# Minibinder variants against a bacterial phage GP46 family protein

Target, a phage GP46 family protein: MDAGIDPTTGDLTGQRINTLANAVYIRLMTPLGTWWKDPTLGSRLHELRREKDRPRVGILAKQYAEQALQPLLDDDRAKAITVTVEQPHNGWLFLHIEIMDATGNPQVFRQPVRVI

Starting minibinder: QDEIFRELFDSPEDLEQLRRIVFRTLEEMAEDDEGLSEEDFREYVRQFRNLFRQGEEYFRRNAGQ

Predicted structure:
């Protein structure tokens, strides 16, 4: 499933999605502190894989995602970011991220997060 | 369109290093893929492959700059 891409269009031209989606996924997927060029890029989401799949882990995932994406707000590449959590309790949880981009258009992303 | 690659990377080596980090993280997700469908995982991998291919193409286009 293509988070951040309209499934009906499969938009390969990727104008808005390529710009913002790439930034979102890089910041969420990269473990914080691991990229020598900019150790502040990334997220703490990878720390959650050792946690029991409890509601508290969902709260942490939301906080970690918000922290990882804050630079997009700081740089005015996003006007607003809303993170909600889906916990089906099957070893994964999913972050649903709604971003109002700099031009005022809403974009939606879905990030899987591994938990125990 | 190319702004993210210009913003985050000074050279193709920066891009390659980040690519290795991200794909290592993806491989760790695949080790126990209970709950995440194979289709969802493959699509996620495809998105990152496209992202890094775009970055390589960006640097190739701008190699004479």
């Amino acid at each position: 499933m293509d988070a951040g891409i309209d499934p009906t269009t499969g938009d390969l031209t990727g104008q808005r999605i390529n710009t913002l989606a790439n930034a979102v996924y890089i910041r969420l997927m990269t473990p914080l502190g691991t990229w020598w060029k900019d150790p502040t890029l990334g997220s703490r989401l990878h720390e959650l894989r050792r946690e029991k799949d409890r509601p508290r882990v969902g709260i942490l995932a939301k906080q970690y995602a918000e922290q990882a994406l804050q630079p997009l707000l700081d740089d005015d590449r996003a006007k607003a970011i809303t993170v909600t959590v889906e916990q089906p309790h099957n070893g994964w949880l999913f972050l649903h991220i709604e971003i109002m981009d700099a031009t005022g258009n809403p974009q939606v992303f879905r990030q899987p997060v591994r938990v125990i | 369109q190319d702004e993210i690659f210009r913003e985050l990377f000074d050279s193709p080596e920066d891009l390659e290093q980040l690519r290795r980090i991200v794909f290592r993280t993806l491989e760790e997700m695949a080790e126990d893929d209970e709950g995440l469908s194979e289709e969802d995982f493959r699509e996620y991998v495809r998105q990152f492959r496209n992202l890094f291919r775009q970055g390589e193409e960006y640097f190739r286009r701008n190699a004479g700059q």

Nothing here has been measured in the lab; the structures and all effects on binding are a model's predictions.

## Hydrophobic positions on binder helices 1 and 2

The first candidate, F5V, has lower predicted affinity for the target than the starting design. Neither version settles into a reliable bound arrangement, so there are no contacts to compare. Valine is smaller than phenylalanine and a poorer helix former, and either property could matter in helix 1. The start remains the parent sequence, meaning the best design so far, on which the next candidate is built.

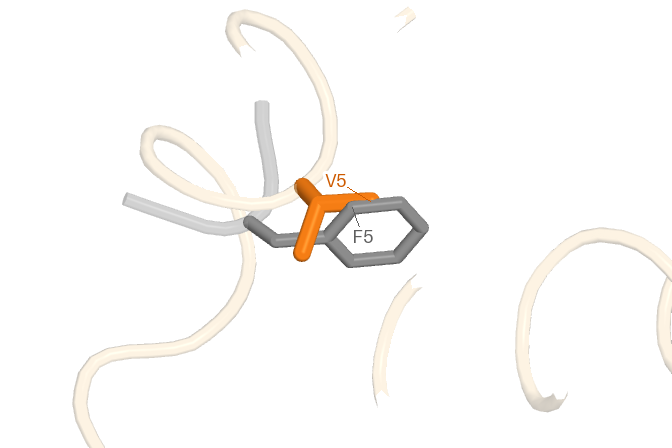
F5V is shown with the old binder laid onto the new pose, the old side chain gray and the new one orange; target residues are blue in close-ups, but none is near enough to draw here. The close-ups each come from a single predicted structure, whose polar contacts are dashed; the text follows the consensus of the predictions, so the two can differ.

The mutation I21M is predicted to destabilize binding. It replaces a compact, branched side chain in helix 2 with a longer, more flexible one. The binder's placement is again uncertain on both sides of the comparison, so contacts cannot explain the result. Isoleucine stays.

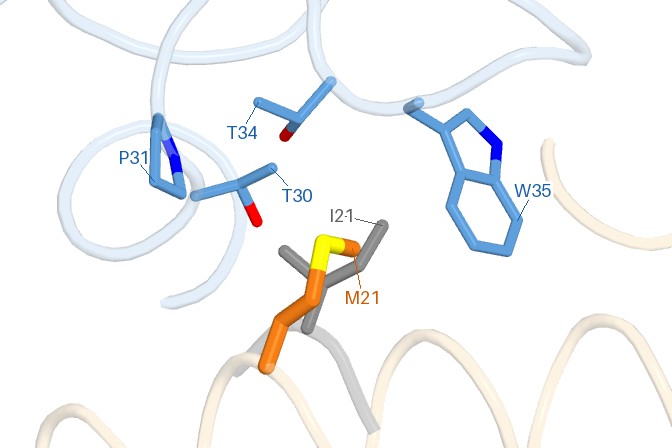
I21M is shown with target T30, P31, T34 and W35.

## Helices 2 and 3 around target M29

Computed affinity after E28Y stands above that of the parent sequence. The complex now has a defined arrangement, in which binder Y28, on helix 2, makes a backbone hydrogen bond with target R49. Such a bond does not specifically require tyrosine, so the benefit may come from removing the negative charge or adding the ring. E28Y is carried forward.

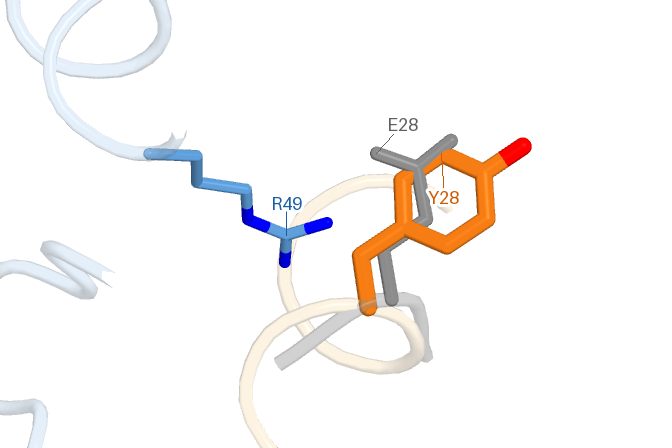
E28Y is shown beside target R49.

Candidate T25N binds more tightly than its parent in the prediction. The threonine, in helix 2, simply rests against target M29. The asparagine keeps that contact, hydrogen-bonds to the same residue's backbone and reaches target P31; elsewhere, binder Y44 picks up packing with target Q111. Target M29 lies where a helix gives way to a loop, a place where backbone groups often lack partners, and the amide plausibly supplies one. N25 joins the parent sequence.

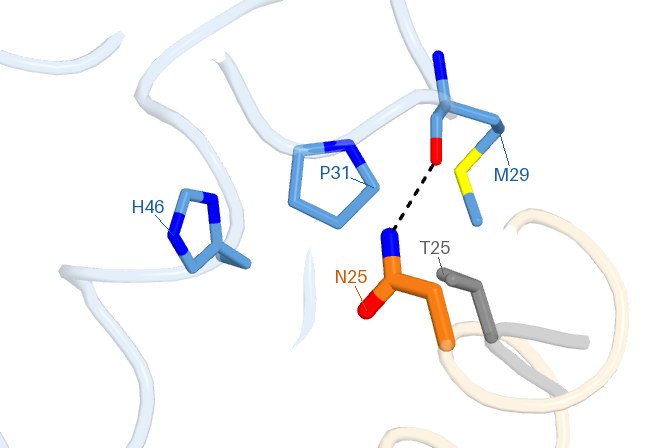
T25N is shown with target M29, P31 and H46.

For Y44L, the computed effect on binding is stabilizing. The tyrosine, in helix 3, lies against target Y25, M29, Q111 and P112 and hydrogen-bonds to Q111. Leucine gives up Q111 but holds the rest. Nearby contacts reorganize: binder E38 now meets target W92 and F94, and binder D40 meets F94, while binder G35 loses its backbone bond with target N90 and binder L36 leaves target F94. My inference is that the smaller side chain lets this region sit better on the target's strands, which is worth more than the lost hydrogen bonds. We keep L44.

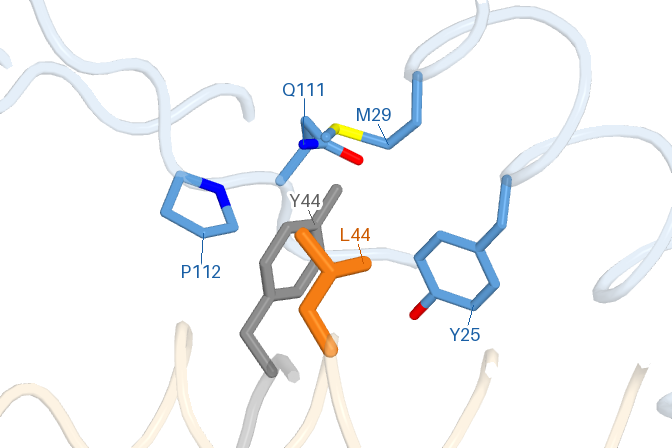
Y44L is shown among target Y25, M29, Q111 and P112.

## The edges of the interface

After F5E, predicted affinity falls far below that of the parent sequence. Binder F5 only grazes target N22, yet with glutamate there the binder can no longer be placed reliably. So light a contact hardly explains the loss. Since valine also fares worse here, I suspect the large ring holds helix 1 against the rest of the binder. F5 is retained.

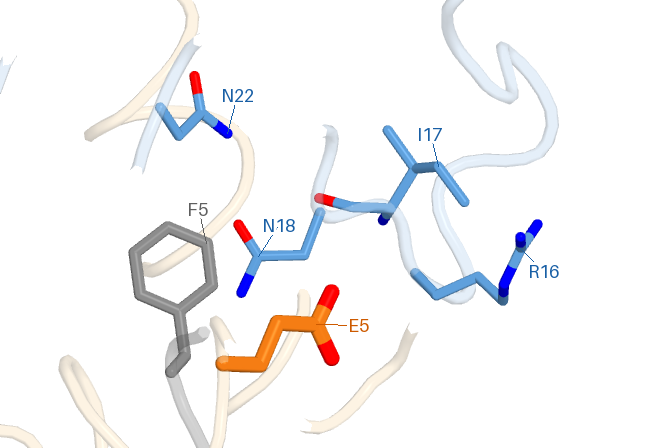
F5E is shown near target R16, I17, N18 and N22.

The double candidate E7L/R46E has lower modelled affinity than the parent. Binder E7, in helix 1, forms a salt bridge with target R77, which leucine merely brushes. Binder position 46, in helix 3, has no consistent contact with the target as either residue. The lost ion pair is the likelier cause, although the charge reversal at 46 is not tested separately. Both mutations are dropped.

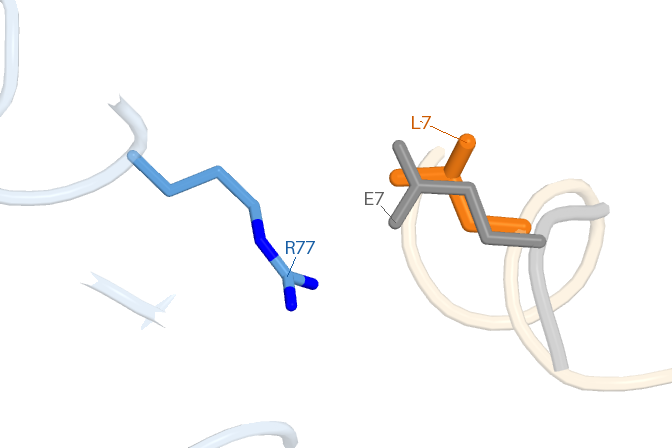
E7L is shown beside target R77.

R53Q is predicted to be roughly neutral for binding. Neither arginine nor glutamine engages the target steadily from this helix 3 position. Elsewhere, binder E38 loses its packing with target W92 and F94, and binder D40 its packing with target R110, which suggests that these contacts count for little on their own. The parent sequence keeps R53.

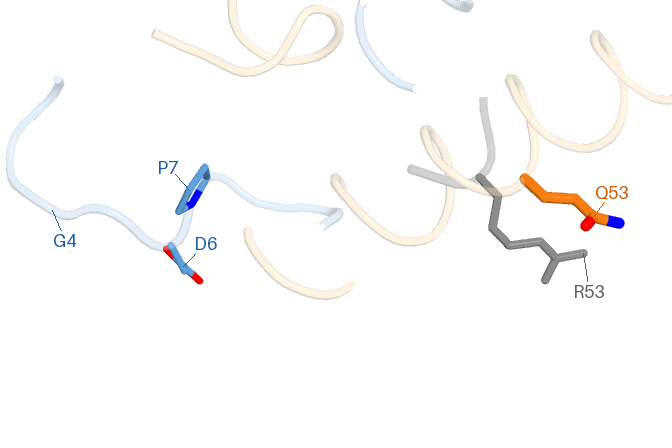
R53Q is shown with target G4, D6 and P7.

## The target loop around W35

Expected affinity after D14V lies far below the parent's. Binder D14, early in helix 2, makes a backbone hydrogen bond with target W35 and leans on target K37; with valine, no dependable complex emerges. Aspartate suits both the start of a helix and a neighboring lysine. Valine offers neither advantage and may disturb the local backbone geometry, so D14 stays.

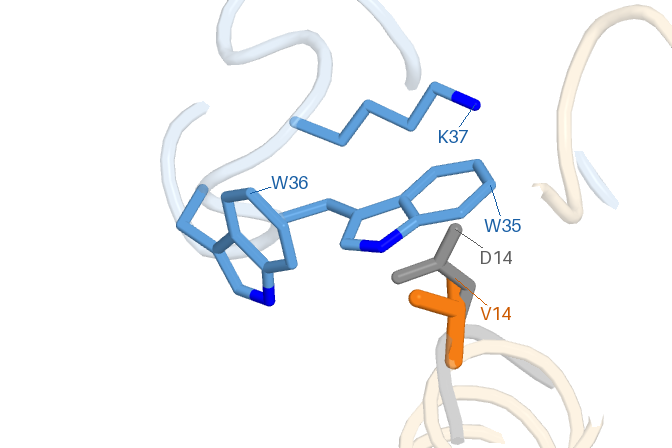
D14V is shown with target W35, W36 and K37.

Candidate L8H comes out lower than the parent sequence in predicted affinity. The leucine, in helix 1, nestles against target I26 and L41, whereas histidine lies on target W35 instead. Farther off, binder E38 loses target W92 and binder D40 loses target P112. A polar ring is probably a poor substitute between aliphatic side chains, even with a tryptophan within reach. The mutation is set aside.

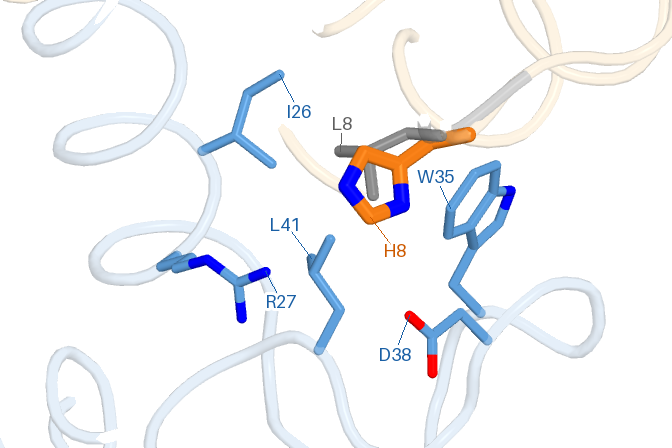
L8H is shown among target I26, R27, W35, D38 and L41.

The model finds L18G strongly destabilizing for binding. From helix 2, binder L18 touches target I26, T30 and W35, spanning the target's helix and the adjoining loop. With glycine, the binding mode becomes uncertain. Glycine both removes the hydrophobic side chain and tends to loosen a helix, and the two effects may well add up. Leucine remains.

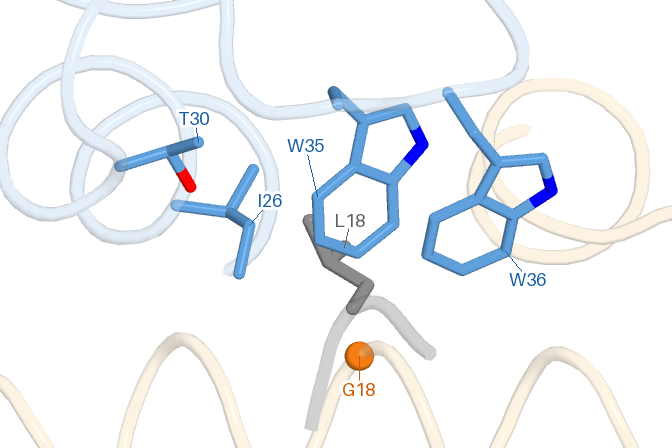
L18G is shown with target I26, T30, W35 and W36.

With Q1I/I21V, computed affinity stands far below that of the parent sequence. At the binder's N-terminus, glutamine skims target Q15 and T19, and isoleucine adds only a faint touch on target N22. The larger change is at binder position 21: isoleucine sits firmly against target P31, T34 and W35, while valine loses W35 and scarcely reaches T30, P31 and T34. The pair cannot be separated, but together with I21M it suggests that this site favors isoleucine's particular length and shape. Neither mutation is kept.

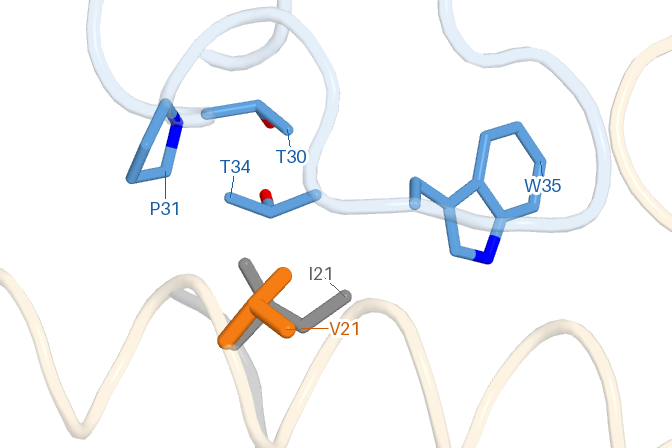
I21V is shown with target T30, P31, T34 and W35.

## Along the target helix from T19 to M29

Candidate D33R/F48L has higher predicted affinity than its parent. In the binder's loop, D33 lightly touches target W92 and R114, and R33 only W92. In helix 3, F48 covers target Y25, I26 and M29, while L48 keeps just M29. The whole binder shifts, however. Its D14 gains a salt bridge with target K37, its L18 reaches target L41, and its V22 meets target M29. In exchange, binder D14 loses the backbone bond with target W35, and binder M29 loses its packing with target M29 and its backbone bond with target R114. A smaller residue at 48 may permit a better overall seating, but neither mutation can be credited alone. Both go forward.

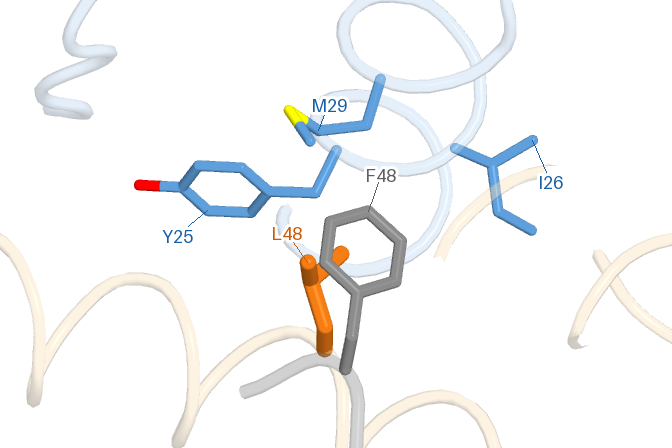
F48L is shown against target Y25, I26 and M29.

Q1S/I4F is modelled as stabilizing for binding. Binder position 1 stays marginal, with glutamine grazing target T19 and serine grazing I17 and T19. In helix 1, binder I4 contacts only target A23, whereas F4 spreads across T19, N22 and A23. Binder L8 gains a backbone bond with target K37, binder D14 recovers its bond with target W35, and the two chains' M29 side chains meet again. Binder E7 also moves away from the like charge of target D75, though binder L8 loses target I26 and binder D10 loses a salt bridge with target K37. The ring's broader coverage of the helix is a plausible cause, without being isolated from Q1S. Both enter the parent sequence.

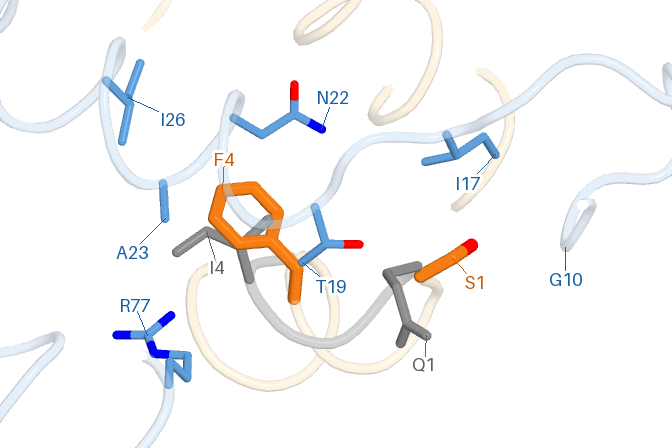
I4F and Q1S are shown with nearby target residues, including I17, T19, N22 and A23.

## Target K37 and the strand surface

Modelled affinity after D10I is below that of the parent sequence. Both side chains lie against target K37 from the loop between binder helices 1 and 2. Binder D14 gains a salt bridge with that lysine, but binder L8 loses its backbone bond to it and its packing with target W35. Aspartate may shape the turn that positions L8, besides complementing the lysine's charge. D10 stays.

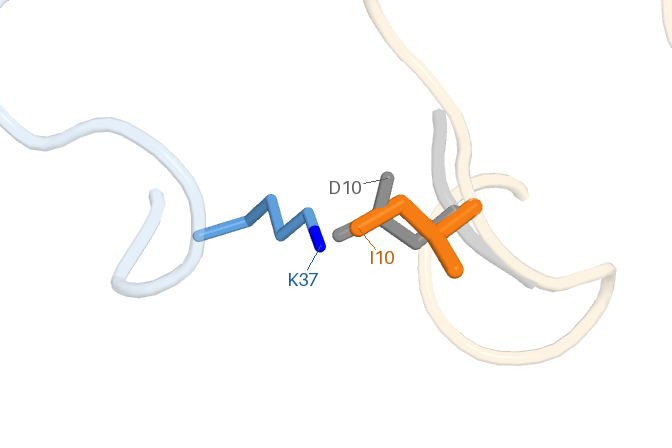
D10I is shown beside target K37.

Candidate G35F/L44W has much lower predicted affinity than the parent. In the binder's loop, G35 makes a backbone hydrogen bond with target N90, which phenylalanine replaces with packing. Binder L44 contacts target Y25 and M29; tryptophan keeps M29, leaves Y25 and extends to W92 and P112. Binder D10 regains its salt bridge with target K37, but binder D14, M29 and D40 lose contacts with target W35, W92 and R110, respectively. The added bulk probably unseats the binder. That would agree with leucine outranking tyrosine at 44, although losing glycine's flexibility could matter as much. Neither mutation is adopted.

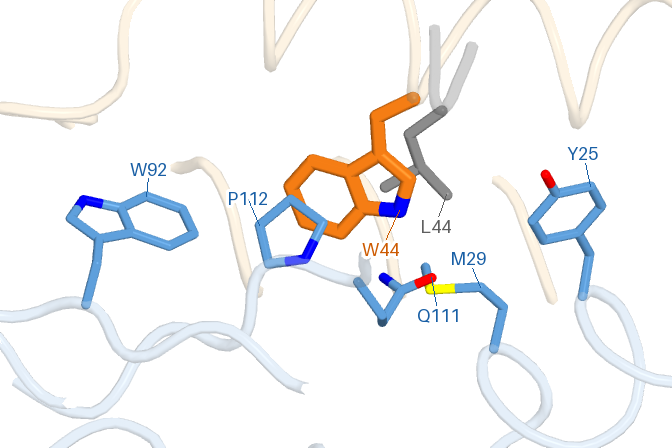
L44W is shown among target Y25, M29, W92, Q111 and P112.

## The interface as a whole

The best design of the series carries Q1S/I4F/T25N/E28Y/D33R/Y44L/F48L. It is predicted to bind far better than the start, with a confidently modelled interface.

Its sequence: SDEFFRELFDSPEDLEQLRRIVFRNLEYMAEDREGLSEEDFRELVRQLRNLFRQGEEYFRRNAGQ

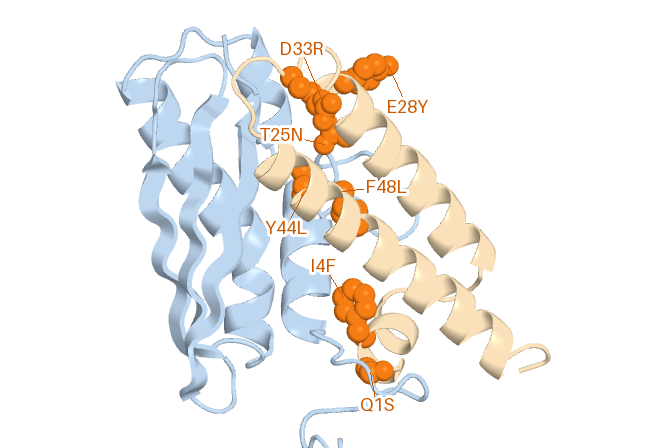
The whole final complex is shown with the target pale blue, the binder pale orange and the side chains that differ from the start as orange spheres.

The predictions favor a binder that covers the target's T19 to M29 helix and the following W35 loop with closely fitted hydrophobic side chains. On the binder, that means leucine at 8 and 18, isoleucine at 21 and probably an aromatic ring at 4. Binder V22, L26, M29, L44 and L48 surround target M29, while binder L51 and F52 cover target I26. Leucine is preferred to tyrosine at 44, and possibly to phenylalanine at 48.

Around that core, the favored polar residues have specific partners: binder N25 bonds to the backbone of target M29, binder D10 and D14 flank target K37, and binder D32 and D40 form salt bridges with target R114 and R110, though those last two positions are not varied. An acid at binder position 7 also looks useful. Binder F5 and Y28 are favored even though neither is a main contact in the final complex.

The predictions argue against shrinking the hydrophobic anchors at binder positions 18 and 21, putting a polar ring at 8, and replacing the aspartates near target K37 with branched hydrophobic residues. They also disfavor adding large rings at binder positions 35 and 44 together, where glycine and leucine give the better predicted fit.